Designing a minibinder against PTS sugar transporter subunit IIB

The target was PTS sugar transporter subunit IIB from Brachyspira.

Target sequence: MGLFGNKEKQKANNDKNIKTISIITICGNGLGSSLMLATNIKKLCEEAGIKNVNVEAKDFSGAKQSEADLYVSVEEFTSQLNVDYSKIIAVKNYHKKSDLKDSKLLEAINNLRNNN

Starting binder sequence: RRRFRRLLQRFLRRYPNLPREVRDLLEFFANVFEDDLDDGEDVDDIIDTFYRVARLFAKRFPQNPEEYLRILIEFIDLLYDEYKKLKKSQ

Co-folded model of the target and the binder:
């Protein structure tokens, strides 16, 4: 372990004290849709090696009573959220992982992780 | 035509006393297969996700989580089996 470790080793060491990023997924009726979305987010984080992410599925009423770093849902619900726009991640459907990959989700997680 | 929804209706007749929340989840699973699958979808991954969803959902029934998990898994298995039959006939 040299004093002159490369930037990749320094970046890995800086990850030791990462705060948990809180994400909620939102659906209207039942929890199947938001649980599907939450599970796909967890799978994408696992695939990308992203740690310390808490994903919780909620209906819209529960989401309005919650505070989180990111809010993920379809436009029907994201358009009704009264939170900072930068925290809102819109997807086209609940079940497709490709829509999550094409969304701003991973960028938003990375920005939160790098600025903390 | 409505293949997976008819499968759901037959399944629900076997379990007439399911809570509405469980019936709604079963319907969600059926609707994904009926309406929302693309030709390029990784169905094995979708089925894995359904199993994970079922486990998370069943924890919300502290009195009977294992019973509802078994019922949910049974239906997921039926959906997958029906999907495989459909693809063999095409």
């Amino acid at each position: 372990m040299g004093l002159f470790g490369n930037k990749e080793k320094q970046k890995a060491n800086n990850d030791k004290n990462i705060k948990t990023i809180s994400i909620i997924t939102i659906c209207g009726n039942g929890l199947g849709s938001s649980l599907m979305l939450a599970t796909n987010i967890k799978k994408l984080c696992e695939e990308a090696g992203i740690k310390n992410v808490n994903v919780e599925a909620k209906d819209f009423s529960g989401a309005k009573q919650s505070e989180a770093d990111l809010y993920v849902s379809v436009e029907e619900f994201t358009s009704q959220l009264n939170v900072d726009y930068s925290k809102i991640i819109a997807v086209k459907n609940y079940h497709k992982k490709s829509d999550l990959k094409d969304s701003k989700l991973l960028e938003a997680i990375n920005n939160l992780r790098n600025n903390n | 035509r409505r293949r997976f929804r008819r499968l759901l209706q037959r399944f629900l007749r076997r379990y007439p006393n399911l809570p509405r929340e469980v019936r709604d989840l079963l319907e969600f699973f059926a609707n994904v297969f009926e309406d929302d699958l693309d030709d390029g979808e990784d169905v094995d991954d979708i089925i894995d996700t359904f199993y994970r969803v079922a486990r998370l959902f069943a924890k919300r029934f502290p009195q009977n989580p294992e019973e509802y998990l078994r019922i949910l898994i049974e239906f997921i298995d039926l959906l997958y089996d029906e999907y495989k039959k459909l693809k063999k006939s095409q």

All structures here were predicted by computer, and every outcome was calculated from their interfaces rather than measured.

1. The first variant made four substitutions in the starting binder, V32Q, D48Q, V53M and L56F, and predicted binding was far weaker. It could not be placed reliably on the target. In the parent sequence, V32 on helix 2 had rested against target H95, while on helix 3, D48 had paired with target K43, V53 had touched target L35 and M36, and L56 had touched L35. Lost charge or crowding could have been responsible, and the starting design remained the parent sequence.

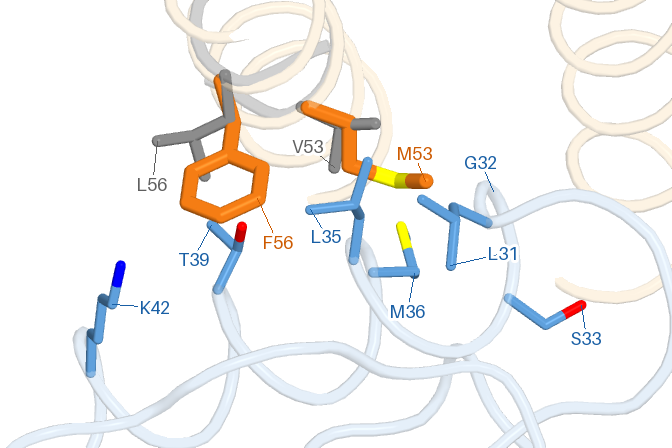
V53M and L56F overlaid on the parent's pose, with old side chains in gray, new ones in orange and target residues, including L35, M36 and T39, in blue. The close-ups each come from a single predicted structure, whose polar contacts are dashed; some don't hold up in repeat predictions, and the text doesn't count them.

2. F28L, on helix 2, gave stronger predicted binding. The phenylalanine had lain across target G32, S33 and M36, and the leucine kept G32 and M36. Binder F29 now reached M36 as binder T49 left it, and binder D36 hydrogen bonded to target H95 through its side chain instead of its backbone. The smaller leucine probably let the helix settle better around the methionine. This variant became the parent sequence.

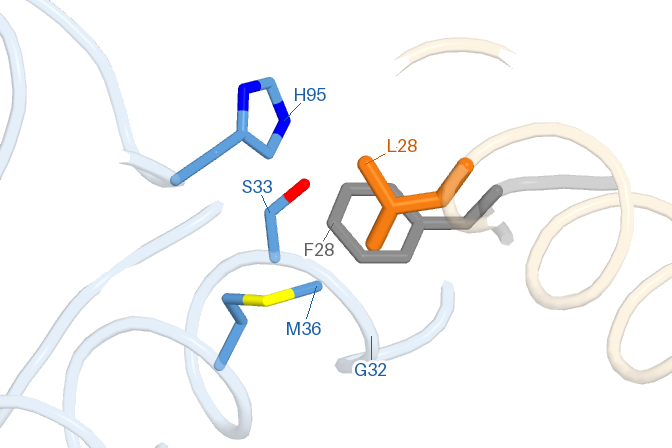
F28L beside target G32, S33, M36 and H95.

3. With L28V and E41Y, predicted binding was weaker. Where leucine had sat against target G32 and M36, valine only grazed S33 and M36, and binder F57 moved from target L35 to L31. The tyrosine, in the loop between helices 2 and 3, made fuller contact with target K96 than the glutamate had. Valine may have been too short, although it was not tested alone.

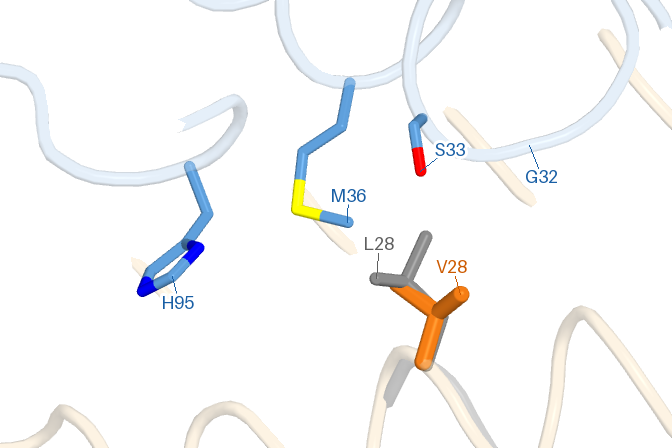
L28V with target G32, S33, M36 and H95.

4. Combining L28F, F29N, R52W and R60M made predicted binding much weaker. The restored phenylalanine added contact with target S33 and Y94, but the asparagine lost touch with target M36. The tryptophan stayed against target K43 while giving up T39 and the salt bridge to E46, and the methionine kept the arginine's contact with target L31. Undoing F28L and removing a hydrophobic neighbor of M36 probably both contributed.

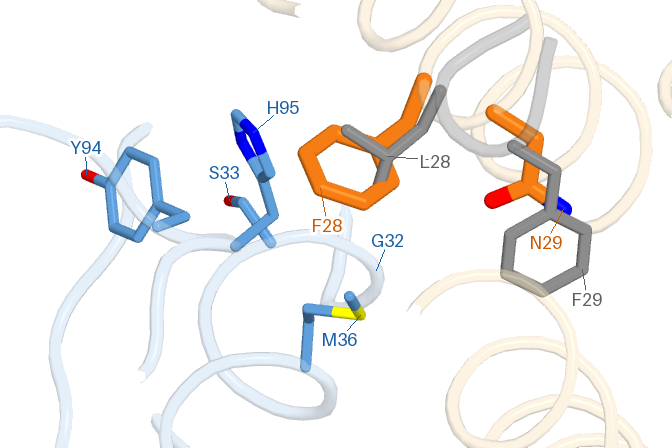
L28F and F29N near target G32, S33, M36 and Y94.

5. L56I left predicted binding essentially unchanged. Isoleucine leaned on target L35 just as leucine had, suggesting that this hydrophobic contact on helix 3 was insensitive to where the side chain branched. The parent sequence kept L56.

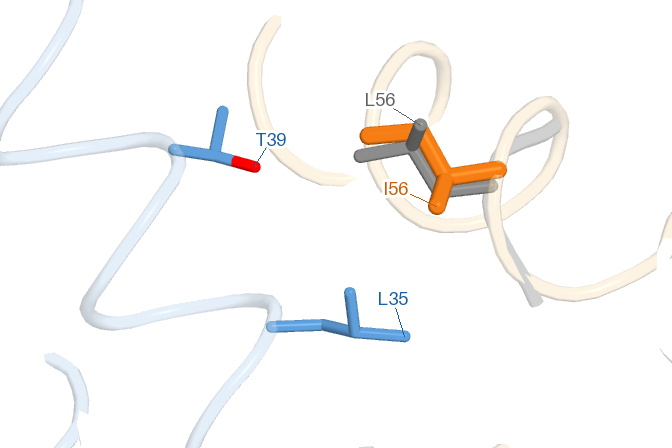
L56I next to target L35 and T39.

6. Predicted binding was far weaker with L25Q, D36W, D45E and T49Q. Binder position 25 still only brushed target G32. The tryptophan left target K96 and spread over M36, N40, H95 and K97, while the glutamate kept a salt bridge to target K43 but not K97. Binder Q49 hydrogen bonded to target T39 and N40 instead of N40 and K43, and binder D48 and R52 also lost K43. The disruption around that lysine may have outweighed the tryptophan's broader contact.

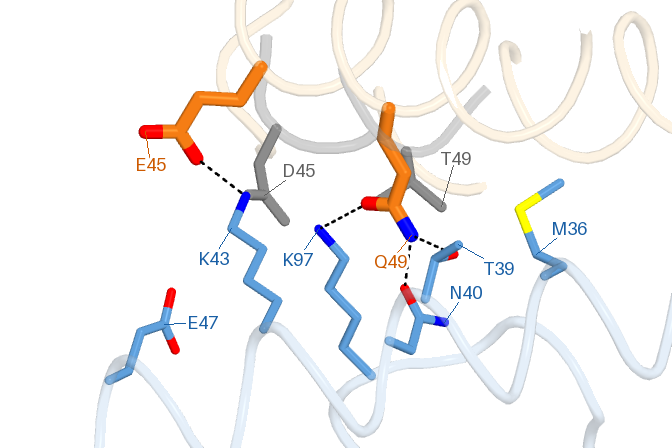
T49Q and D45E among target T39, N40, K43 and K97.

7. The helix 3 substitutions D48L and F50L gave much weaker predicted binding. Binder D48 had formed a salt bridge with target K43, whereas the leucine found no lasting partner, and binder D45 also lost its backbone hydrogen bond to K43. At position 50, leucine scarcely reached target M36, which the phenylalanine had pressed against. Either substitution could have accounted for the decline.

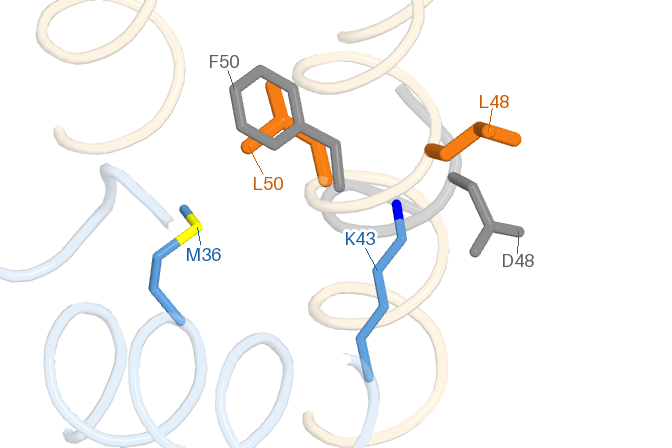
F50L and D48L with target M36 and K43.

8. For the variant carrying L28I, V32D, D36S and F57E, predicted binding was far weaker. Its position on the target was too uncertain to assign contacts. In the parent sequence, L28 had met target G32 and M36, V32 and D36 had met target H95, and F57 had met target L35. Carboxylates are costly to remove from water, so placing them at the nonpolar contacts of V32 and F57 was a plausible cause.

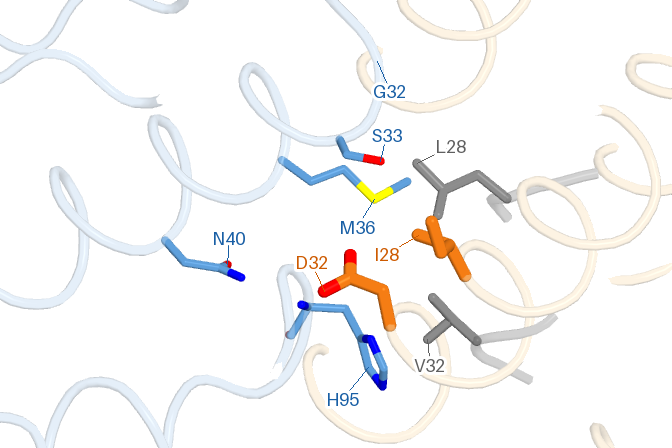
L28I and V32D near target G32, M36 and H95.

9. F29S alone made predicted binding weaker. The phenylalanine had lain against target M36, the serine made no consistent contact, and the other contacts held. This isolated the contribution of the F29 side chain, which most likely helped bury the methionine in a way that a small polar group could not.

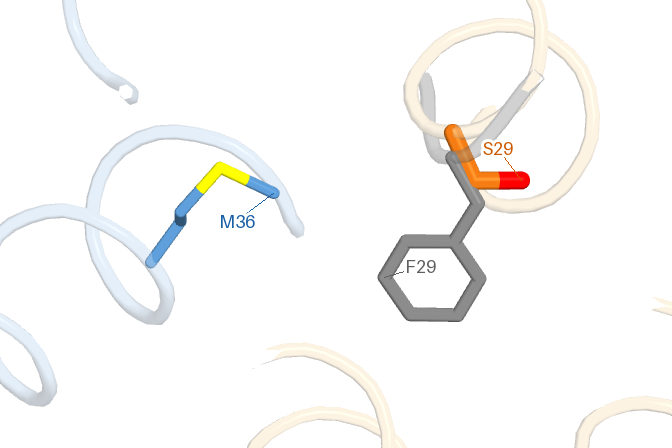
F29S beside target M36.

10. Together, L28Y, V32N, T49E and R60M led to far weaker predicted binding. No dependable binding mode emerged. The replaced binder residues had spanned much of the site: L28 at target G32 and M36, V32 at H95, T49 at T39, N40 and K43, and R60 at L31. With so much altered at once, the loss could not be traced to one substitution.

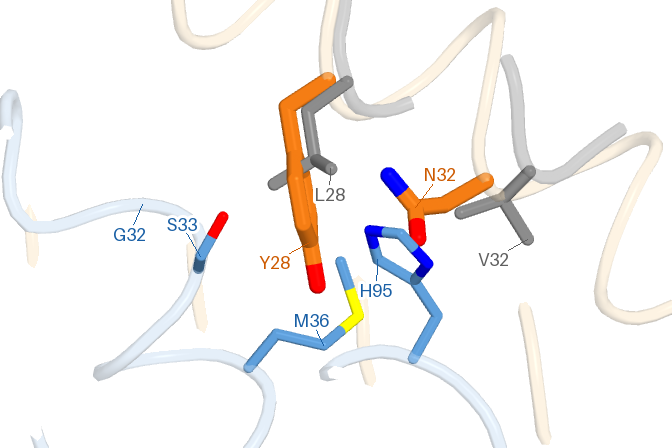
L28Y and V32N overlaid on the parent's pose, with target G32, M36 and H95.

11. With V22I, V32A, D45S and P65E, predicted binding was stronger. Binder positions 22 and 65 made no persistent target contact before or after, and alanine kept the valine's contact with target H95. D45 had formed salt bridges with target K43 and K97 but sat close to the like-charged target E47. Serine kept the backbone hydrogen bond to K43 and hydrogen bonded to K97 without that repulsion, which may have helped, though no variant isolated it. Elsewhere, binder V53 reached target T39, binder R60 bonded to the backbone of target A57, and binder T49 lost its bond to target N40. All four substitutions passed into the parent sequence.

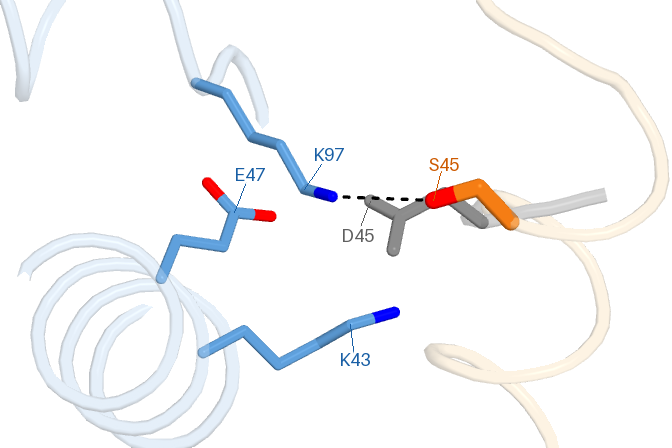
D45S with target K43, E47 and K97.

12. F57M made no appreciable difference to predicted binding. Methionine took over the contact with target L35, so an aromatic ring seemed unnecessary there. Binder D39 came against target K96, while the hydrogen bonds from binder S45 to target K97 and from binder R60 to target A57 disappeared. The parent sequence retained F57.

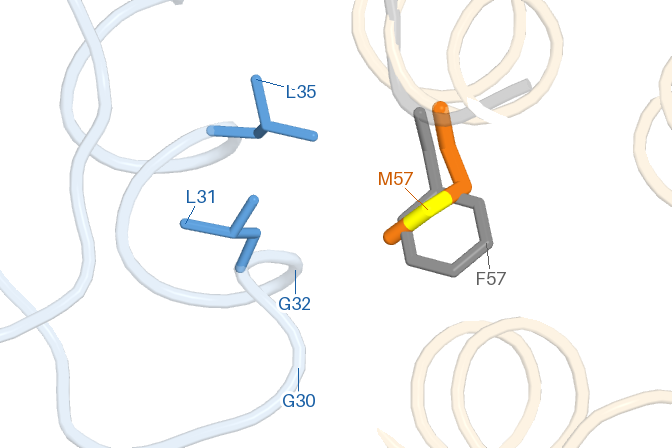
F57M near target G30, L31, G32 and L35.

13. D39S, V53L, L56A and F57D left predicted binding far weaker, and the variant had no well-defined position on the target. Binder D39 had formed a salt bridge with target K96, and V53, L56 and F57 had all surrounded target L35. Enlarging one member of that hydrophobic cluster, truncating another and charging the third probably dismantled it.

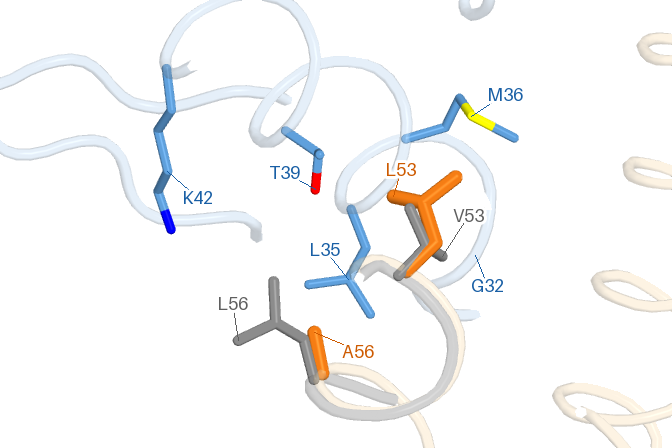
V53L and L56A overlaid on the parent's pose, with target L35, M36 and T39.

14. Much weaker predicted binding followed from E21M, F29L, D39N and T49I. The modelled complex was too uncertain to interpret. Binder E21 had lacked a regular partner, but F29 had touched target M36, D39 had paired with target K96, and T49 had touched target T39 and hydrogen bonded to K43. Isoleucine lacks the threonine's hydroxyl and leucine is smaller than phenylalanine, so several losses may have combined.

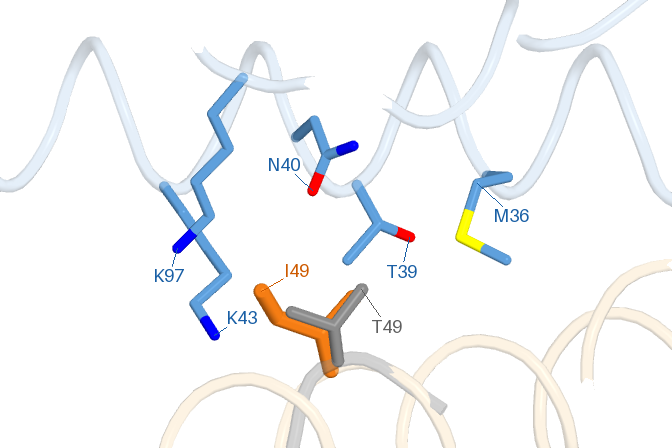
T49I overlaid on the parent's pose, with target T39, N40 and K43.

15. When I47V was paired with F57M, predicted binding stayed about the same. Neither side chain at binder position 47 engaged the target, and methionine again covered target L35. New contacts from binder E21 to target G30 and from binder D39 and E41 to target K96 came with the loss of binder R60's bond to target A57. Neither substitution was carried forward.

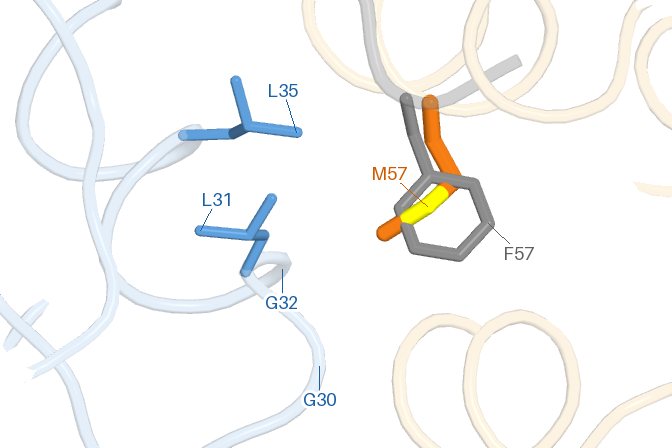
F57M alongside target L31, G32 and L35.

16. The variant with F50I and R52V roughly matched the parent sequence in predicted binding and was not adopted. Isoleucine only skimmed target M36. Valine kept target T39 and lost the salt bridge to E46, but it also removed a positive charge near K43. Binder S45 and T49 lost hydrogen bonds to K43, while helix 2 gained contacts with target H95, K96 and K97, perhaps in compensation. Tolerance of a looser contact at position 50 hinted that D48L had been the costlier substitution in variant 7.

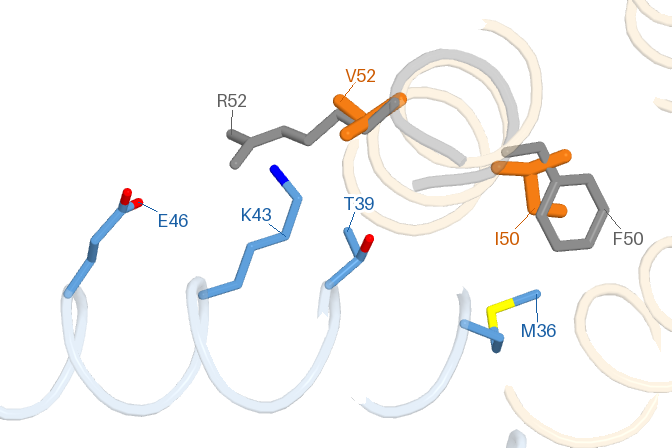
R52V and F50I with target M36, T39, K43 and E46.

17. After N31I, on helix 2, predicted binding was much as before. The asparagine had made no sustained contact, and the isoleucine only just reached target H95, apparently burying too little surface to matter. The parent sequence kept N31.

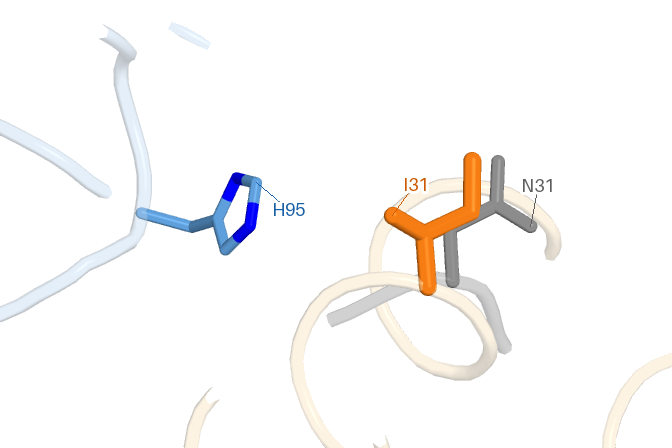
N31I beside target H95.

18. D35K and V53M produced far weaker predicted binding. The lysine still touched target H95 but lost the aspartate's hydrogen bond to it, and it brought positive charge toward the target's K96 and K97. The methionine kept the valine's contacts with target L35, M36 and T39, yet binder F29 came away from M36 and binder A32 from H95. Charge repulsion or the longer side chain at position 53 could have lifted helix 2.

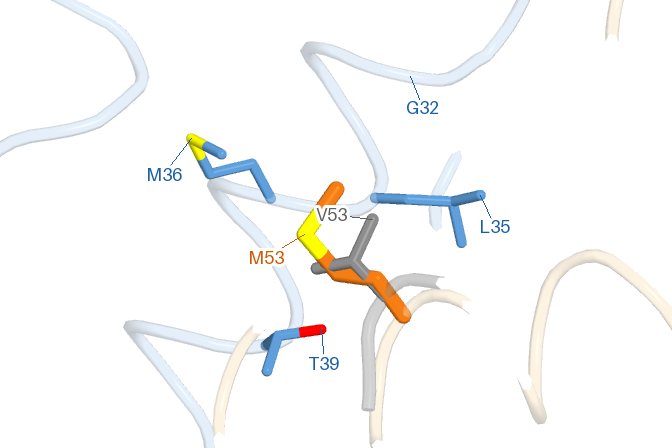
V53M among target G32, L35, M36 and T39.

19. With E21Q and D39S, predicted binding was stronger, and both substitutions were kept. Binder position 21 had no stable target contact in either form. Serine replaced the aspartate's salt bridge to target K96 with a hydrogen bond and close packing. Binder D36 settled against target H95 and K96, and binder E41 hydrogen bonded to the backbone of target S98. The charge of binder R52 no longer sat near target K43, although binder S45 lost its bond to target K97 and binder V53 left target T39. A closer fit around K96 was the likeliest explanation, but E21Q could not be excluded.

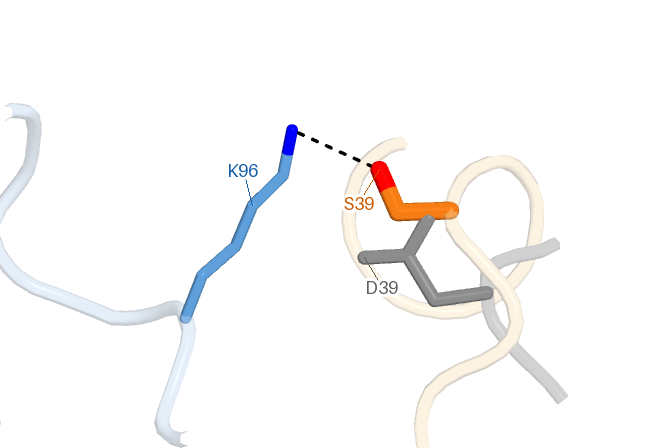
D39S next to target K96.

Variant 19 was the best design overall, with a confidently modelled interface and far stronger predicted binding than the starting binder. It carried E21Q, V22I, F28L, V32A, D39S, D45S and P65E.

Final binder sequence: RRRFRRLLQRFLRRYPNLPRQIRDLLELFANAFEDDLDSGEDVDSIIDTFYRVARLFAKRFPQNEEEYLRILIEFIDLLYDEYKKLKKSQ

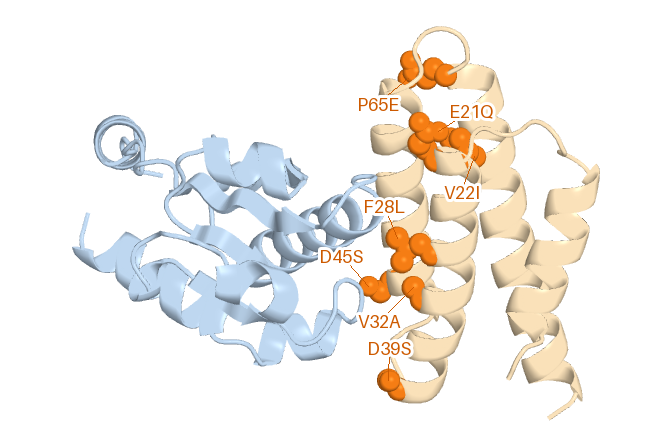
The whole final complex, with the target in pale blue, the binder in pale orange and side chains that differ from the start as orange spheres.

The predictions favored a well-fitted hydrophobic surface over target L35 and M36. Binder L28, F29, F50 and V53 surrounded M36, while V53, L56 and F57 covered L35, with R60 against target L31. Leucine was preferred to phenylalanine at position 28, and phenylalanine to serine at 29. Position 56 accepted isoleucine and 57 accepted methionine. Every variant with a larger residue at 53 or an acid at 57 had far weaker predicted binding, although each also carried other substitutions.

Around target T39, N40 and K43, the predictions favored a binder with aspartate at 48 for the salt bridge, threonine at 49 for compact hydrogen bonding, and a small neutral serine at 45, near target E47. These preferences rested on combined substitutions. The salt bridge from binder R52 to target E46 appeared dispensable.

Along target H95 to S98, the favored binder offered a small nonpolar residue at 32, aspartates at 35 and 36, serine at 39 and glutamate at 41. Not every target lysine needed the greatest possible negative charge opposite it, since hydrogen-bonding serines replaced aspartates in variants with stronger predicted binding. On balance, the predictions argued against a positive charge at 35, replacing D48 or T49, and putting charge or extra bulk into the hydrophobic center.